Shaping a minibinder against a bacterial PilZ domain

The target, a bacterial PilZ domain-containing protein: MSLFGSKSAVEPDRRVGARRPANARGVVCAPGLETACLIVDLSDAGMKLRLDRGGALPREVVVVDVAAGVAYPATVVWQRGQEAGLRQTGAKSLRGLAPARLIPARDAWLRAGGR

The starting binder, a 72-residue minibinder: SRFSEERLAAFAWLLDDWSPSERRVFRRAWRRAEARAGRGDVRIYFRISGHLYSLAFDPREREFVFQELPRQ

In silico complex, binder last:
């Protein structure tokens, strides 16, 4: 299958990062939104979520991995049914001093039982 | 392009659910959206298995964005 000027297939292309099964309990956060999810897969470039409830996500969200105590600022690039694909730029710790923009995510993390 | 390839990576999980012919439909839409990316706000509409979708490049976020559209 041909991509725009690219010969790389998504499966086995190590440049975009190998997909890593996560199956991690998460929370999707945005203004007016705090909803449980499953982080199904994670790579250096993105993540796949399964949402507990349907409904369109806003374009910009923060995804909390509850057990890991980290937040992923992310952009929703696709959504179909209860699944969503996001581009993320790396985890930010919710432990210790959190920047002001992540305080809502830390509050969600604590509400979900984060430690 | 390299930029386009890197952006397509986040769609890999979406493509996995589709047949080779369905992937070709998506990739055609992707190529059209990429060709229009310099124009800023062109939506490409396409259908896969009876579902209507759109794909566009968002220049503010520098992302290709896929949406499933509601039925009329």
């Amino acid at each position: 299958m041909s991509l725009f000027g690219s010969k790389s297939a998504v499966e086995p292309d190590r440049r975009v990062g190998a997909r890593r099964p996560a199956n991690a309990r998460g929370v999707v956060c945005a203004p007016g939104l705090e909803t449980a999810c499953l982080i199904v897969d994670l790579s250096d470039a993105g993540m796949k979520l399964r949402l507990d409830r349907g409904g369109a996500l806003p374009r910009e969200v923060v995804v909390v991995d509850v057990a890991a105590g980290v937040a992923y600022p992310a952009t929703v690039v696709w959504q179909r049914g209860q699944e969503a694909g996001l581009r993320q730029t790396g985890a930010k710790s919710l432990r210790g001093l959190a920047p002001a923009r992540l305080i809502p995510a830390r509050d969600a993390w604590l509400r979900a039982g984060g430690r | 392009s390299r930029f386009s390839e890197e952006r397509l990576a986040a769609f890999a999980w979406l493509l996995d659910d589709w047949s080779p012919s369905e992937r070709r439909v998506f990739r055609r839409a992707w190529r059209r959206a990429e060709a229009r990316a310099g124009r800023g706000d062109v939506r490409i509409y396409f259908r896969i298995s009876g579902h209507l979708y759109s794909l566009a490049f968002d220049p503010r976020e520098r992302e290709f964005v896929f949406q499933e559209l509601p039925r009329q």

The site lay mostly on the target's strands, where hydrophobic V77 and W78 sat among the positively charged K48, R59, R80 and R87. The binder laid its first helix across this surface, and its third strand paired with the target's backbone at V77.

All structures and changes in binding described here were computed, and none was checked by experiment. Each candidate was compared with the parent sequence, meaning the best design up to that point. Residues below belong to the binder unless identified as the target's.

1. F57Y was predicted to make the binder looser than the parent sequence. Neither ring at this second-strand position kept a steady contact with the target. Elsewhere, D17 gained a salt bridge to target K48, and F66 and E68 gained backbone hydrogen bonds to target Q79, so the contacts did not explain the decline.

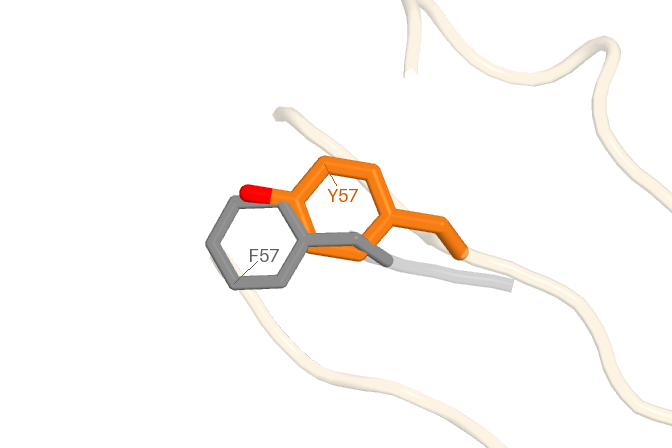
F57Y, with the old side chain in gray and the new in orange; target residues, blue in these close-ups, are too distant to appear here. Throughout, dashed lines are the polar contacts of just the one model drawn; the text counts only contacts that most of the models share.

2. The A9I variant was predicted to bind far less tightly. A9, in the first helix, had only grazed target V16, and with isoleucine the binder could not be placed reliably. A larger, branched side chain may have been too bulky there, or less suited to a helix.

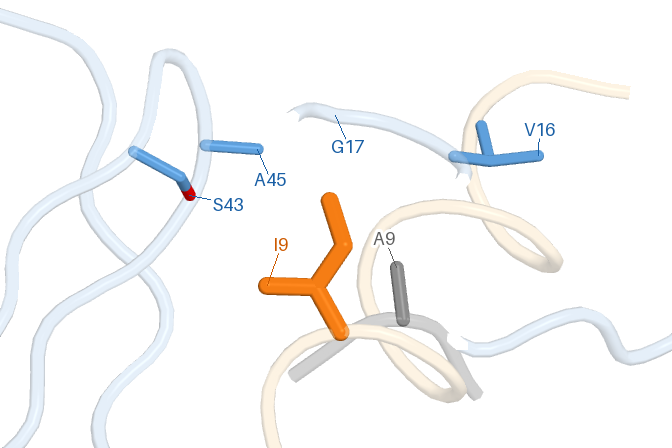
A9I beside target V16, G17, S43 and A45.

3. The predicted effect of R32F was to weaken binding. R32, in the second helix, had no lasting contact with the target, and the candidate's position on the site was uncertain. No lost contact accounted for this, though trading a charge for an oily ring may have affected the binder itself.

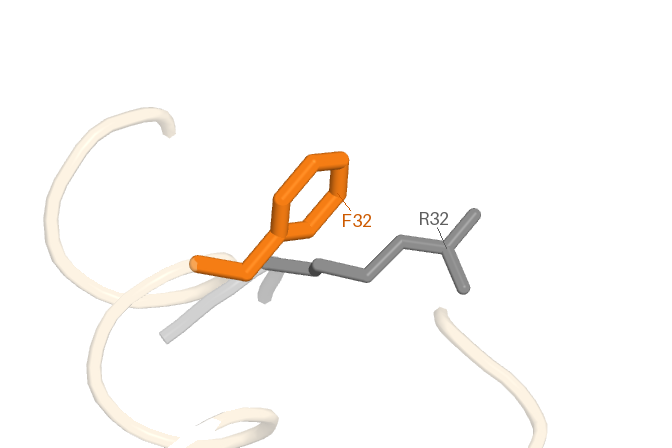
R32F, with no target residue near enough to draw.

4. W18F/W30L/E34L appeared inconsequential for predicted binding and was not kept. In a loop, F18 rested against target R80, which W18 had only brushed, while second-helix positions 30 and 34 still made no steady contact. The binder shifted, gaining salt bridges from D17 to target K48 and from E61 to target R87, but losing that from D17 to target R80. The gains and losses may have cancelled.

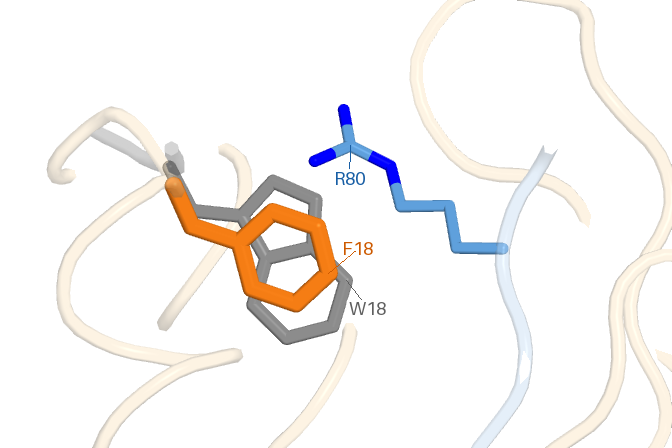
W18F beside target R80.

5. F66W yielded a much looser binder in the prediction. F66, in the third strand, had formed a backbone hydrogen bond with target V77 and leaned on target W78. Tryptophan gave no dependable complex, suggesting that its larger ring did not fit where the strands paired.

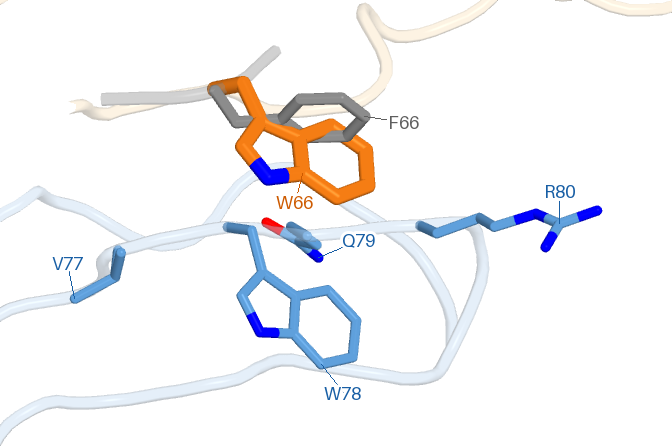
F66W with target V77, W78, Q79 and R80.

6. What E34Y did to modelled binding was weaken it sharply. E34, in the second helix, had no steady partner on the target, and the candidate had no convincing bound arrangement. The contacts left this result unexplained.

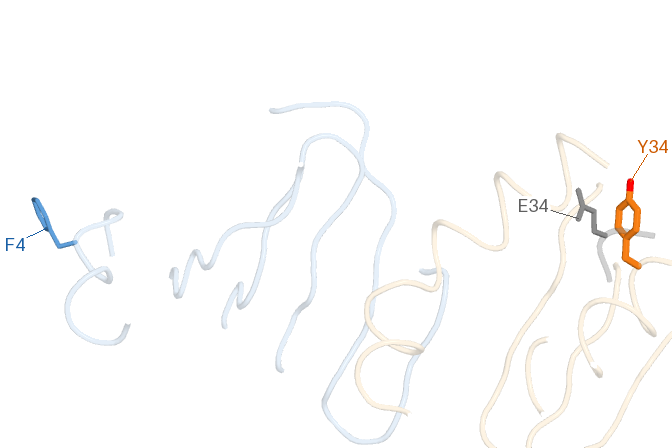
E34Y near target F4.

7. E68T was expected to make the binder much looser. E68, in the third strand, had lightly touched target Q79, R80 and G81, and threonine left the binding geometry unresolved. Glutamate's reach and negative charge may have been useful near the target's arginine.

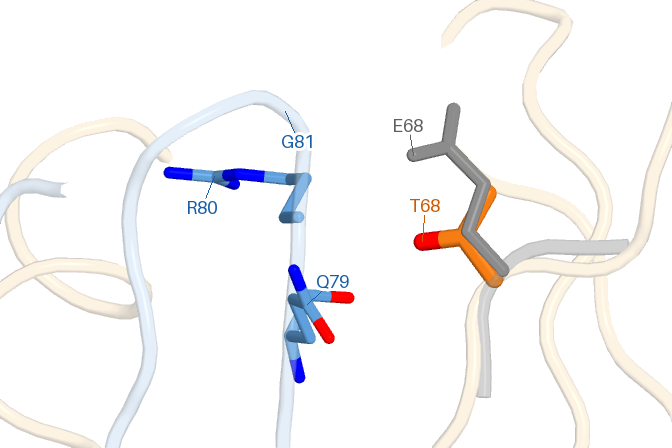
E68T overlaid on the parent's pose, with target Q79, R80 and G81.

8. The D17A/D58N/E63D variant was computed to bind far less tightly. Each original residue had formed a salt bridge: first-helix D17 with target R80, second-strand D58 with target R59, and third-strand E63 with target R87. The candidate could not be positioned with confidence. Removing two charges and shortening a third side chain probably spoiled the match to these arginines, although no substitution was tested alone.

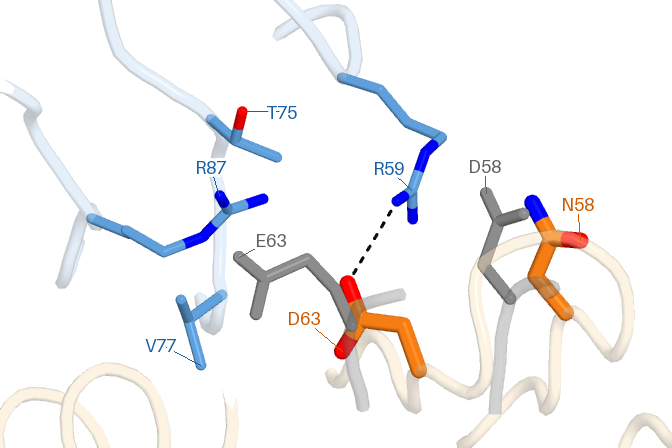
E63D and D58N with target R59, T75, V77 and R87.

9. The predicted effect of A10I/G38E/Q67I was to strengthen binding greatly, and this candidate became the parent sequence. In the first helix, I10 kept alanine's backbone hydrogen bond to target W78 and added packing against target G46, V77, G85, L86 and R87. In the third strand, I67 skimmed target V76, W78 and Q79, where glutamine had made no steady contact. Position 38, in the second helix, stayed out of the interface. The binder also shifted, bringing W18 against target R80 and forming salt bridges from D17 to target K48 and from E61 to target R87. Filling a largely nonpolar patch with I10 was a plausible cause, but the three substitutions were not separated.

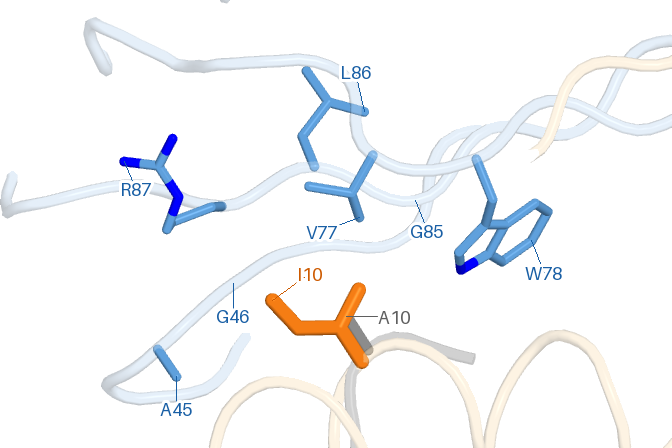
A10I among target G46, V77, W78, G85, L86 and R87.

10. I10K/L14V/V65A appeared highly detrimental to predicted binding. I10 had occupied its newly reached patch, its helix neighbor L14 had lain against target W78 and R80, and third-strand V65 had covered target V77. No reliable complex emerged. A positive charge near target R87, the shrinking of two hydrophobic side chains, or both could have been responsible.

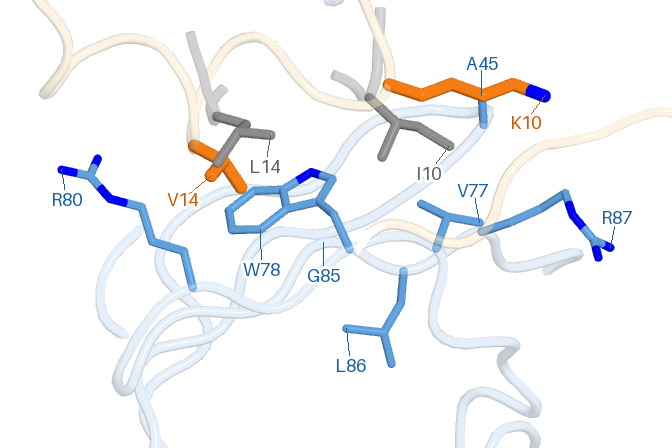
I10K and L14V overlaid on the parent's pose, with target V77, W78, R80 and R87.

11. W13Y yielded a binder computed to be looser. In the first helix, W13 had spread across target D41, S43, G46, M47 and K48. Tyrosine kept target D41 and K48 and reached target R19, but gave up the rest, and I10 lost target G46. New contacts from E6 to target V16 and from L15 to target L3 apparently could not replace the broader ring.

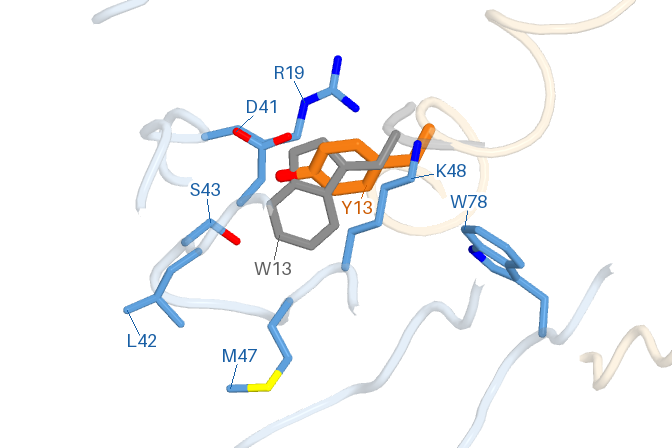
W13Y with target R19, D41, S43, M47 and K48.

12. What L14W did to predicted binding was weaken it greatly. Leucine had fitted against target W78 and R80, whereas tryptophan left the binder without a trustworthy placement. There was probably too little room for a rigid double ring.

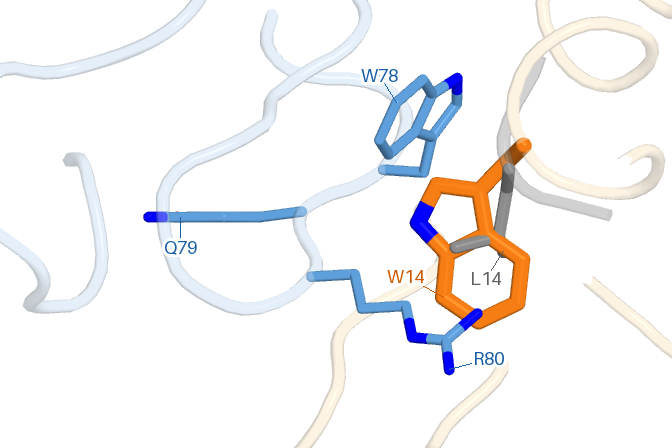
L14W beside target W78, Q79 and R80.

13. L14M was predicted to make the binder tighter, and it was carried forward. Methionine kept the contact with target W78 but dropped that with target R80. Meanwhile, I67 settled onto target W78 and E5 met target M1. A flexible, unbranched chain may have suited this space better than leucine, valine or tryptophan.

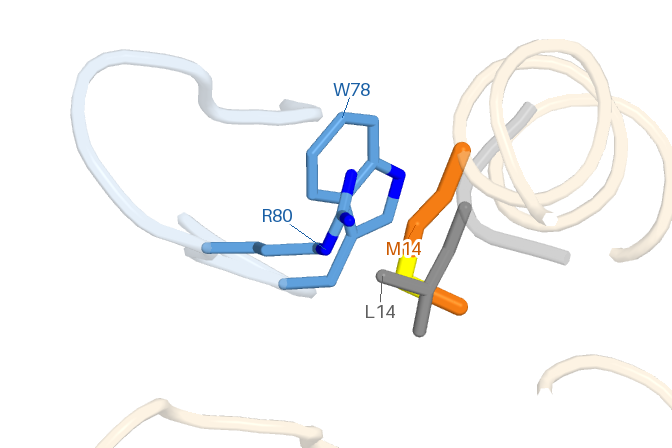
L14M beside target W78 and R80.

14. The E61R variant was expected to bind less tightly. In its loop, E61 had formed a salt bridge with target R87. Arginine paired with target E60 and touched target T75 instead, but brought positive charge close to target R59 and R87. That repulsion probably outweighed the gains, and first-helix residues E5, R7 and W13 also lost packing.

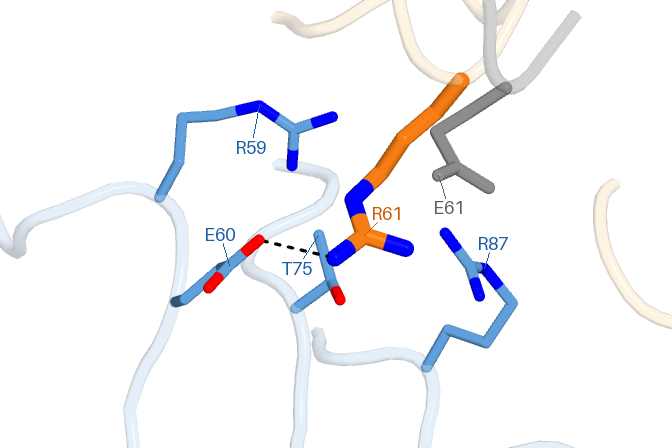
E61R with target R59, E60, T75 and R87.

15. The computed effect of Y53Q was to weaken binding. Y53, in the second strand, had rested on target R80, while glutamine held no steady contact. E68 gained a salt bridge to that arginine, but W13 lost target L42 and I67 lost target W78. Aromatic rings pack well against arginine, which may explain the preference for tyrosine.

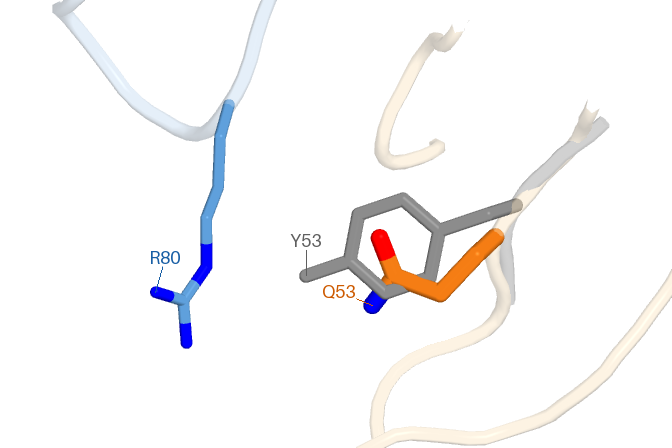
Y53Q beside target R80.

16. E6D/W18Q/R31F appeared very detrimental to modelled binding. First-helix E6 had touched target A45 while lying near the like-charged target D44, W18 had pressed on target R80, and second-helix R31 had brushed target F4 and G5. The candidate's placement was uncertain. Losing the ring at position 18 was one possible cause, but its share could not be isolated.

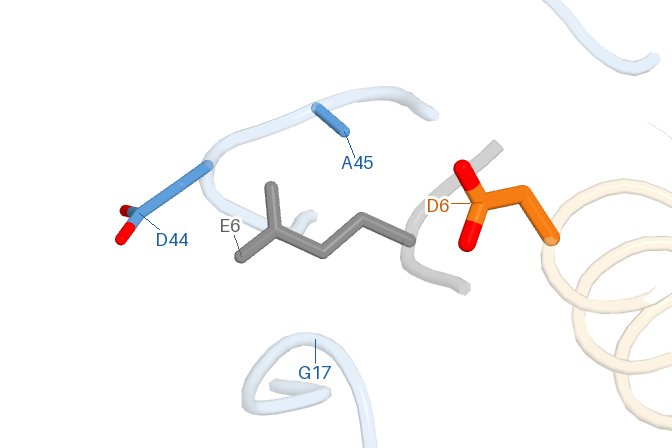
E6D overlaid on the parent's pose, with target G17, D44 and A45.

17. W18F yielded a binder predicted to be tighter, and it joined the parent sequence. Both rings lay against target R80, so the contacts did not reveal why the smaller one did better. The same substitution had been part of the neutral candidate 4, where its companions or the different parent may have masked a benefit.

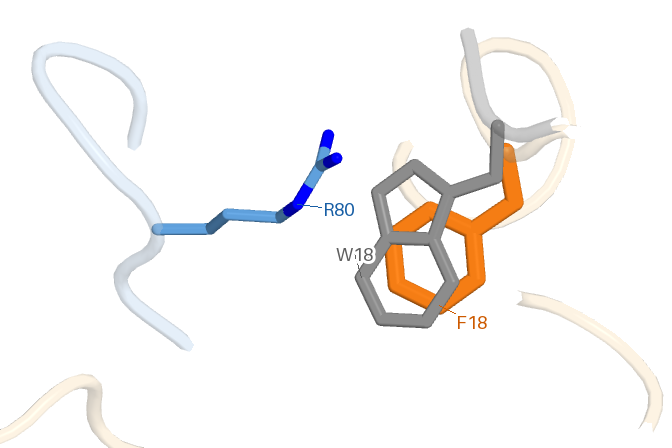
W18F next to target R80.

18. What S54A did to computed binding was weaken it greatly. Neither residue at this second-strand position held on to the target, yet L8 lost contact with target M1 and S2, and W13 with target L42. Serine's hydroxyl may have supported the binder's own shape, though the contacts did not establish this.

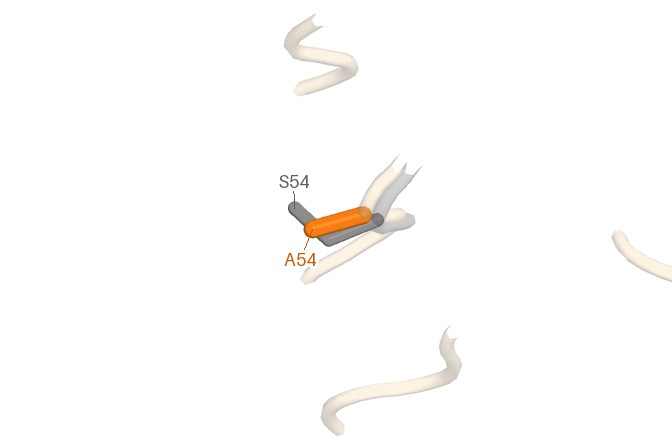
S54A, with no target residue near enough to draw.

19. V65S was predicted to make the binder looser. Valine in the third strand had sat against target V77, which serine scarcely reached. The small polar side chain was probably a poor replacement in this hydrophobic pairing.

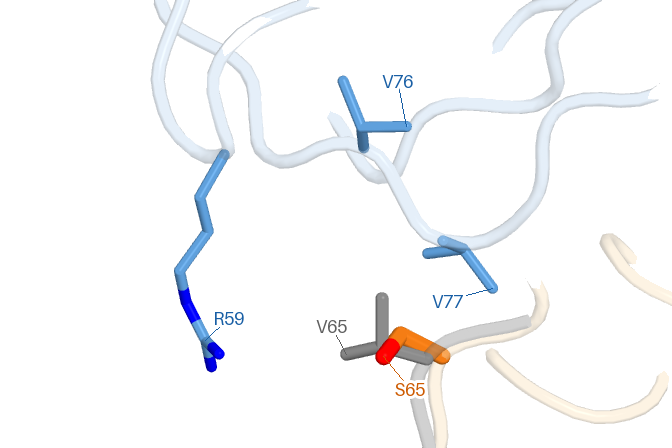
V65S with target R59, V76 and V77.

The best design carried A10I/L14M/W18F/G38E/Q67I. It was predicted to bind far better than the starting binder, and its interface was modelled with confidence.

Its sequence: SRFSEERLAIFAWMLDDFSPSERRVFRRAWRRAEARAERGDVRIYFRISGHLYSLAFDPREREFVFIELPRQ

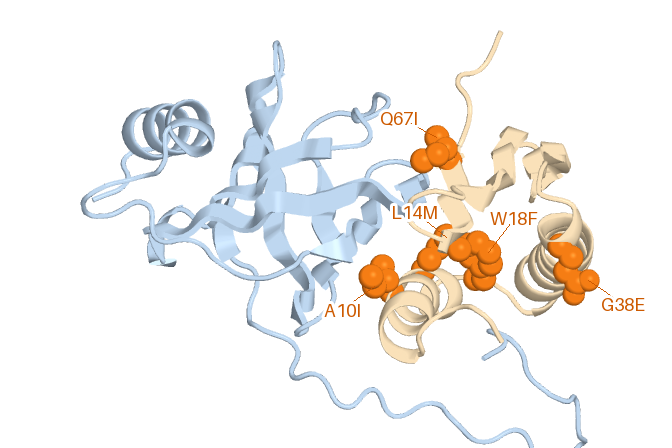
The final complex, with the target in pale blue, the binder in pale orange and the side chains that differ from the start as orange spheres.

For this target, the predictions favored a closely fitted hydrophobic face on the binder's first helix. That meant isoleucine at position 10 against target V77 and L86 (introduced with two other substitutions), a broad tryptophan at 13 over target M47 and K48, and flexible methionine at 14 against target W78. In the final model, L8, F11, L15, F26 and W30 also gathered around target L3 and F4, though none was tested alone.

Beside the helix, the predictions favored a third strand paired with the target's backbone through F66 and E68, with hydrophobic V65, F66 and I67 covering target V77 and W78. Around the rim, they favored aromatic F18 and Y53 against target R80, and acidic residues at 17, 58, 61 and 63 facing target K48, R59 and R87.

The changes to avoid, by these predictions, were bulky replacements at 9, 14 and 66, polar replacements at 53 and 65, threonine at 68, and removing or reversing the rim's negative charges. Substitutions at 32, 34, 54 and 57 also lowered predicted binding, so a position without a steady target contact was not necessarily free to change.